# A minibinder against a DUF3006 domain-containing protein

The binder covers a mixed surface on its target, a DUF3006 domain-containing protein from Eubacteriales. Strands present aromatic and acidic side chains, a neighboring loop offers a proline and a tryptophan, and a helix and the tail after it add a largely hydrophobic patch.

Target sequence: MAKYQQYESVLLRDGQIGTIVEVFEPDFYLVDIGHSPKDWDNIDITEADILRKATKEELEREYQESMRQLREQGILE

Starting binder sequence: PPHDFRPDIAEAVRRFLAATTEEEKKESAITILDLYDAAIDAGDSEAAEELVNFIWDNRAVMRKFHGRR

The 69-residue binder meets this surface mainly through its third helix, with support from its second. Every structure and outcome described here is computed rather than measured. Each design adds mutations to the working design, the best one so far, and is compared with it.

## The strands around D32 and the target's tail

The first design combines I40->T with R63->E and is expected to reduce affinity. In the starting binder, R63 on helix 3 lies against target T19, D32 and W40, forms a salt bridge with D32, and hydrogen-bonds to the backbone of D32 and G34. Glutamate loses these polar links and puts a negative charge beside D32, the likely source of the penalty. On helix 2, threonine at 40 still touches target I75.

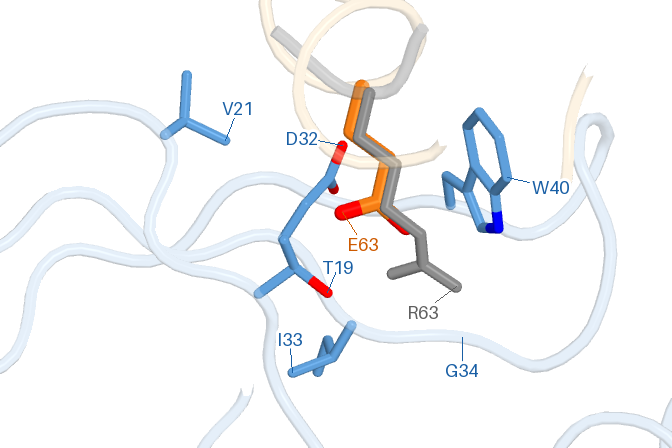
Binder R63->E, with the old side chain in gray, the new one in orange, and target residues including T19, D32 and W40 in blue. Dashes in these pictures mark polar contacts in a single prediction; the text counts only contacts that most of the models share.

I40->L with N53->L is disfavored by the calculation. Leucine at 40 keeps target I75 and also reaches K38. Leucine at 53, on helix 3, cannot make the asparagine's hydrogen bond to target Y63 and leans on L76 instead. Nearby packing shifts too, with binder V52 leaving target M67 for P37 and I75. The new hydrophobic contacts apparently do not repay what is lost.

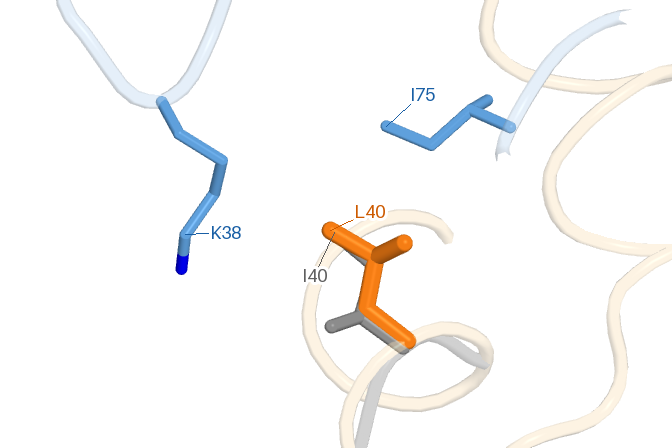
I40->L beside target K38 and I75, with the old binder laid onto the new pose.

Together, A60->M and R63->D are predicted to destabilize the complex severely. Binder A60, on helix 3, ordinarily rests against target Y7, but this variant cannot be placed reliably, so its contacts are unknown. Repulsion between the aspartate and target D32 is plausible, as is crowding by the methionine.

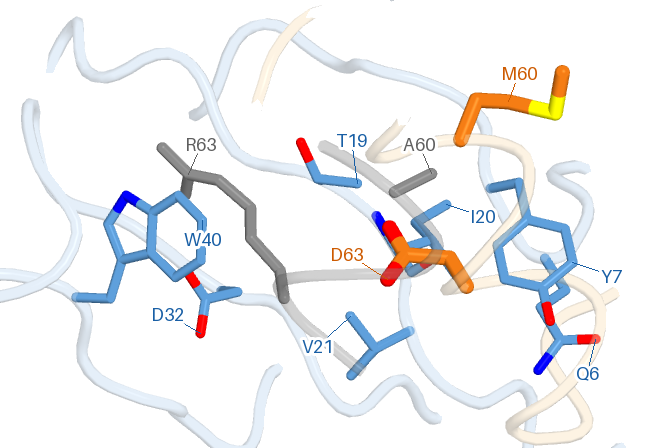
R63->D and A60->M laid onto the earlier design's pose, near target Y7, T19, D32 and W40.

A48->I with R63->W is expected to hurt greatly. Binder A48, early in helix 3, only grazes target I75 and L76, and again the variant has no trustworthy placement to compare with. Tryptophan cannot replace the arginine's salt bridge, although the isoleucine may share the blame.

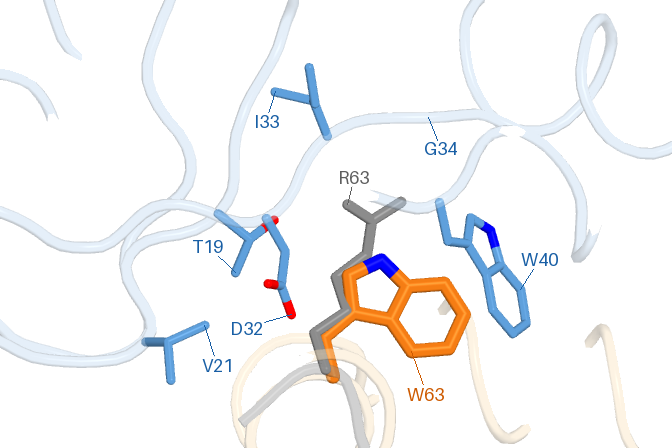
R63->W with target T19, D32, G34 and W40.

## The P37 loop and the hydrophobic patch

The calculation strongly disfavors A48->T with H66->I. Binder H66, late in helix 3, hydrogen-bonds to the backbone of target P37 and rests against W40, whereas isoleucine holds no consistent contact. The salt bridge from binder R68 to target E22 also disappears. Threonine at 48 settles against target L76, which seems poor compensation for loosening the far end of the helix.

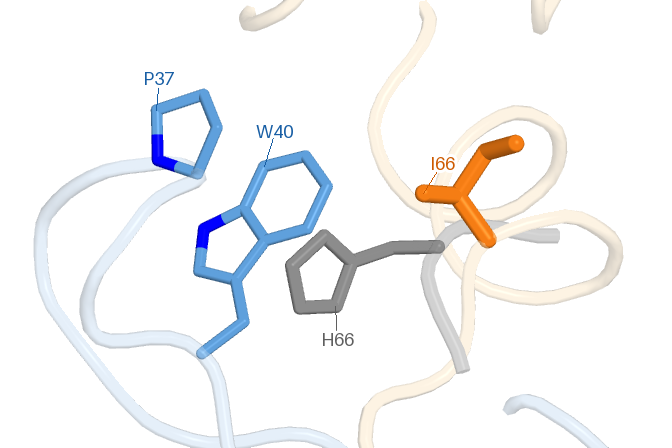
H66->I beside target P37 and W40.

I40->A with V52->I is expected to enhance affinity. Binder V52, on helix 3, contacts target M67 and L70. Isoleucine, one carbon larger, keeps both and extends to P37 and L76, while alanine at 40 still reaches I75. Binder Y36 also gains target I75, and binder R63 adds a hydrogen bond to the backbone of target I33. Fuller packing of the patch is a reasonable explanation, though neither mutation is tested alone. This becomes the working design.

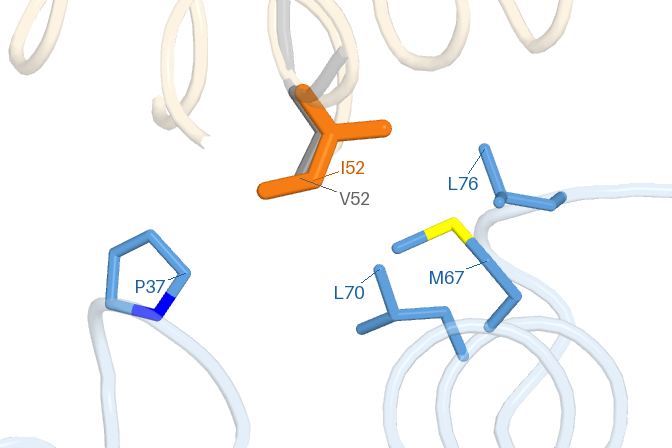
V52->I among target P37, M67, L70 and L76.

Next come Y36->F and S45->P, which are predicted to stabilize the complex. Without its hydroxyl, the ring at 36 on helix 2 keeps target P37 and I75 and adds L70. Proline at 45 gives up the serine's hydrogen bond to target E77 but lies against both L76 and E77, while binder E49 eases away from L76. Phenylalanine probably suits these nonpolar neighbors, and proline is often comfortable at the start of a helix. Both mutations are carried forward.

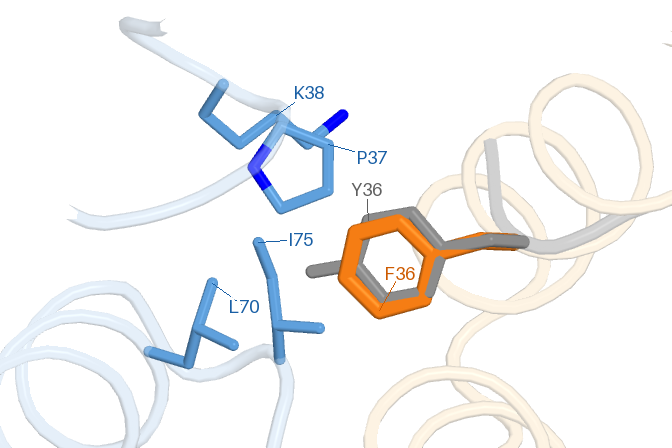
Y36->F with target P37, K38, L70 and I75.

## The strand face and the interface edges

R59->G with R63->M is expected to reduce affinity sharply. Methionine preserves the packing against target T19, D32 and W40, but makes neither the salt bridge nor the backbone hydrogen bonds, which suggests that filling the space is not enough. Glycine at 59 removes only a glancing contact with target L59, though it may also weaken helix 3.

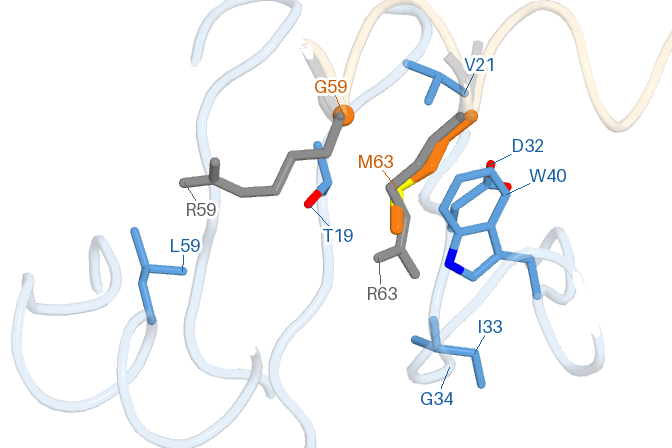
R63->M and R59->G with target T19, D32, W40 and L59.

P45->S with V61->I leaves predicted affinity about the same, and the working design stands. Serine recovers its hydrogen bond to target E77 while still touching L76, and isoleucine at 61 meets target Y7 as valine does. This tolerance of serine hints that the earlier gain owes more to F36 than to P45.

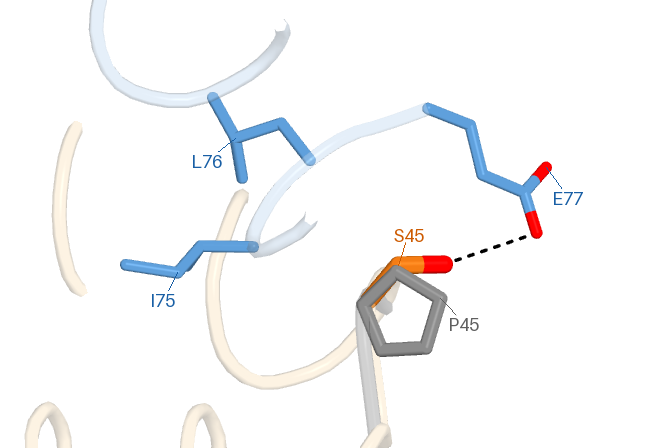
P45->S beside target I75, L76 and E77.

Pairing E49->S with R63->Y is heavily disfavored by the calculation. Position 49 only brushes target L76 either way. Tyrosine at 63 retains the packing and hydrogen-bonds to target W40 and the G34 backbone, but loses the D32 salt bridge and the bonds to the D32 and I33 backbone. A neutral donor appears to be a poor substitute for arginine's charged group.

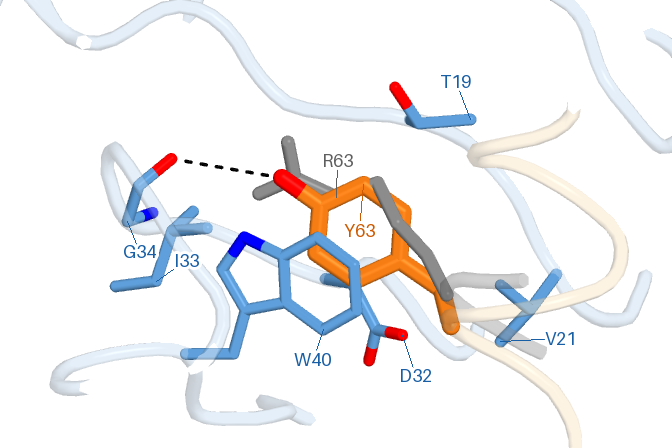
R63->Y among target T19, D32, G34 and W40.

## The target helix and the acidic strand residues

P45->F with W56->F is expected to hurt. Binder W56, midway along helix 3, lies against target E62 and Y63. Phenylalanine keeps Y63 but trades E62 for S36, W40, S66, M67 and L70, and the new ring at 45 adds target I75. Meanwhile binder N53 loses its hydrogen bond to target Y63, and binder F36 loses target L70. The new contacts may come at the price of better ones.

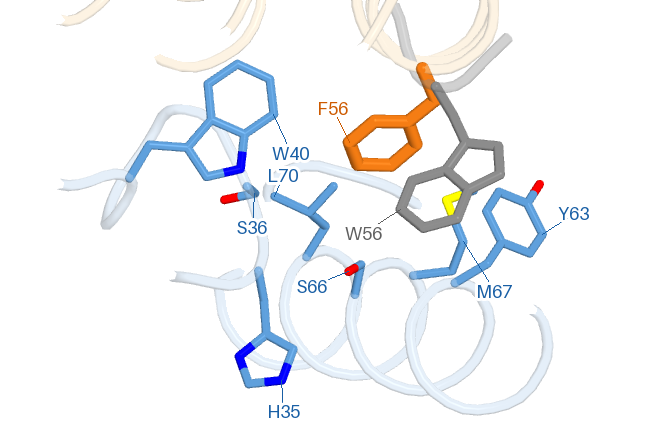
W56->F with target W40, Y63, S66, M67 and L70.

A large destabilization is predicted for W56->Q with R63->V. Glutamine stays against target Y63 and hydrogen-bonds to S66 and the H35 backbone. Valine keeps the nonpolar contacts at 63 and none of the polar ones. Binder R59 now pairs with target D32 and bonds to the G34 backbone, yet an arginine supplied from one turn away does not rescue this design.

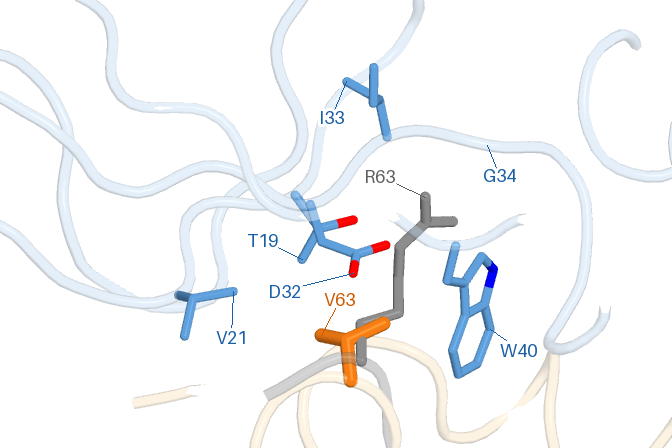
R63->V with target T19, D32, G34 and W40.

V61->P with R68->Q is expected to make little difference and is not kept. Proline retreats to a faint contact with target Y7, and glutamine, near the binder's C-terminus, gives up the salt bridge to target E22. Neither interaction seems to contribute much.

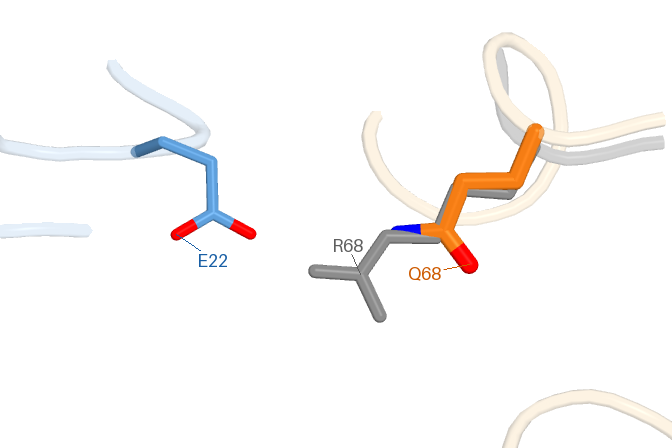
R68->Q beside target E22.

With N53->D and R68->I, affinity is expected to fall. Aspartate still hydrogen-bonds to target Y63. Isoleucine at 68 has no lasting partner, and binder K64 takes over the salt bridge to target E22. These contacts do not readily explain the result, though a new charge near the hydrophobic patch could be costly.

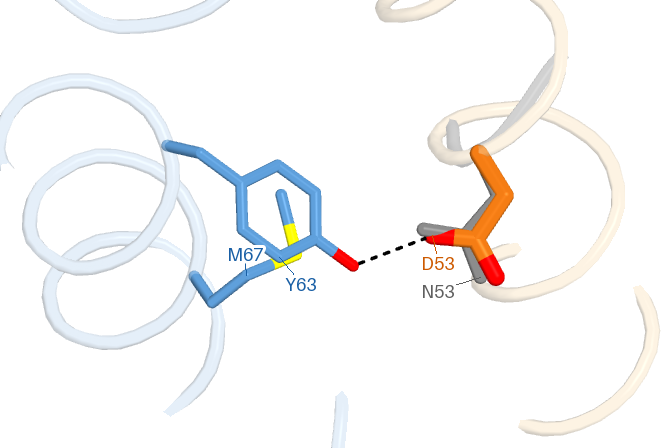
N53->D with target Y63 and M67.

D37->S with R63->L is predicted to destabilize the complex greatly. Serine on helix 2 loses the salt bridge that binder D37 makes with target K38. Leucine at 63 touches target T19, D32 and W40 without any of arginine's polar bonds. Both losses may matter, but the result resembles the other replacements of R63.

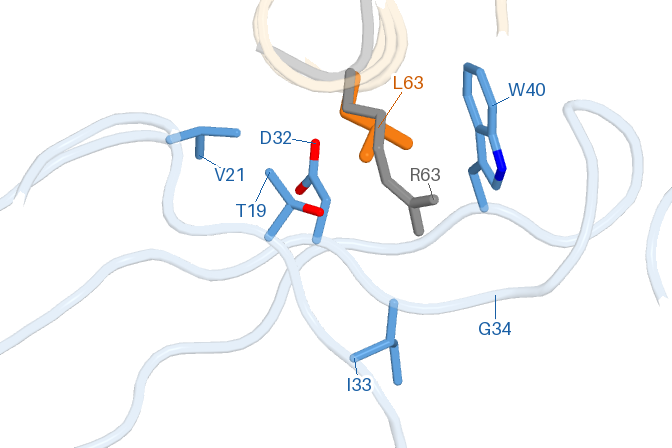
R63->L among target T19, D32, G34 and W40.

## The surface around Y7

A60->G with R68->Q is favored by the calculation and becomes the working design. Where alanine presses against target Y7, glycine only skims Y7, T19 and V21. Glutamine again gives up the salt bridge to target E22. Since R68->Q made little difference alongside V61->P, glycine is the likelier contributor, though it is not isolated. Removing a methyl group may let the helix sit more comfortably on the strands.

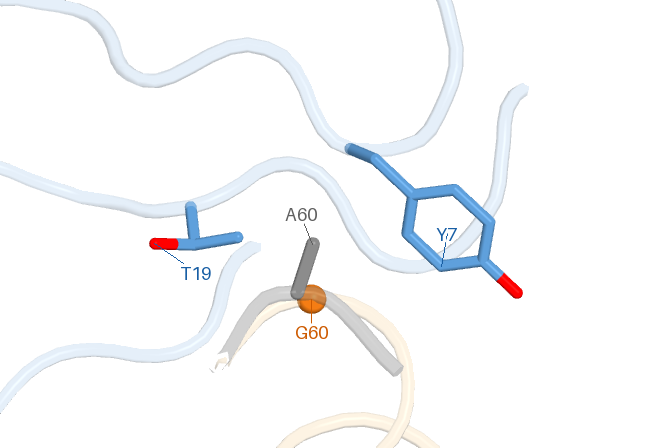
A60->G beside target Y7 and T19.

E49->V with G60->I is expected to hurt badly and is not kept. Position 49 remains at the fringe of target L76. Isoleucine at 60 contacts target Y7, but binder V61 loses Y7, binder K64 loses target V21, and binder H66 loses its hydrogen bond to target P37. The pattern suggests that a bulky, branched side chain props this end of the helix away.

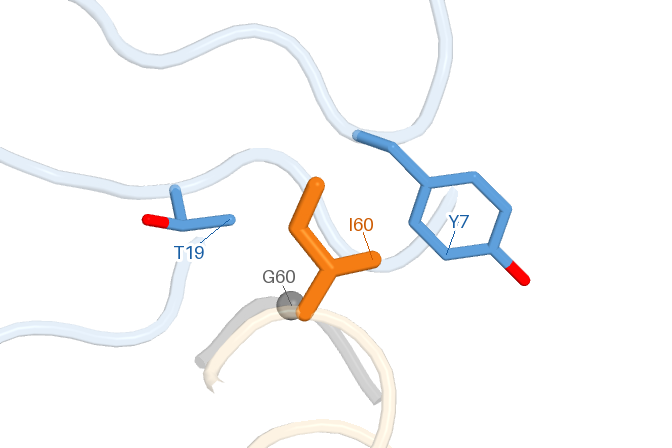
G60->I beside target Y7 and T19.

## The interface as a whole

The best design carries Y36->F, I40->A, S45->P, V52->I, A60->G and R68->Q. The calculation strongly favors it over the start and models its interface with confidence.

Final binder sequence: PPHDFRPDIAEAVRRFLAATTEEEKKESAITILDLFDAAADAGDPEAAEELINFIWDNRGVMRKFHGQR

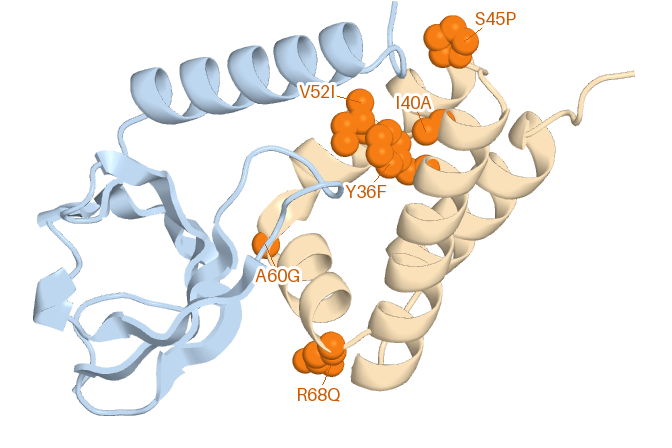
The final complex, with the target in pale blue, the binder in pale orange, and side chains that differ from the start as orange spheres.

Above all, the predictions favor arginine at binder position 63, where it pairs with target D32 and bonds to the nearby backbone. Every design with an acidic, aliphatic or aromatic replacement is disfavored, although each carries a second mutation. On the patch formed by target P37, M67, L70, I75 and L76, the predictions favor nonpolar side chains: phenylalanine at 36 and isoleucine at 52, with alanine sufficient at 40. Opposite target Y7, they favor a very small residue at 60.

The favored designs also retain binder N53 and W56 against target Y63, H66 against target P37 and W40, and D37 against target K38. Positions 45, 61 and 68 appear more forgiving. The changes to avoid, by these predictions, are replacing R63, adding bulk at 60, and trading the hydrogen bonds at 53 and 66 for hydrophobic side chains.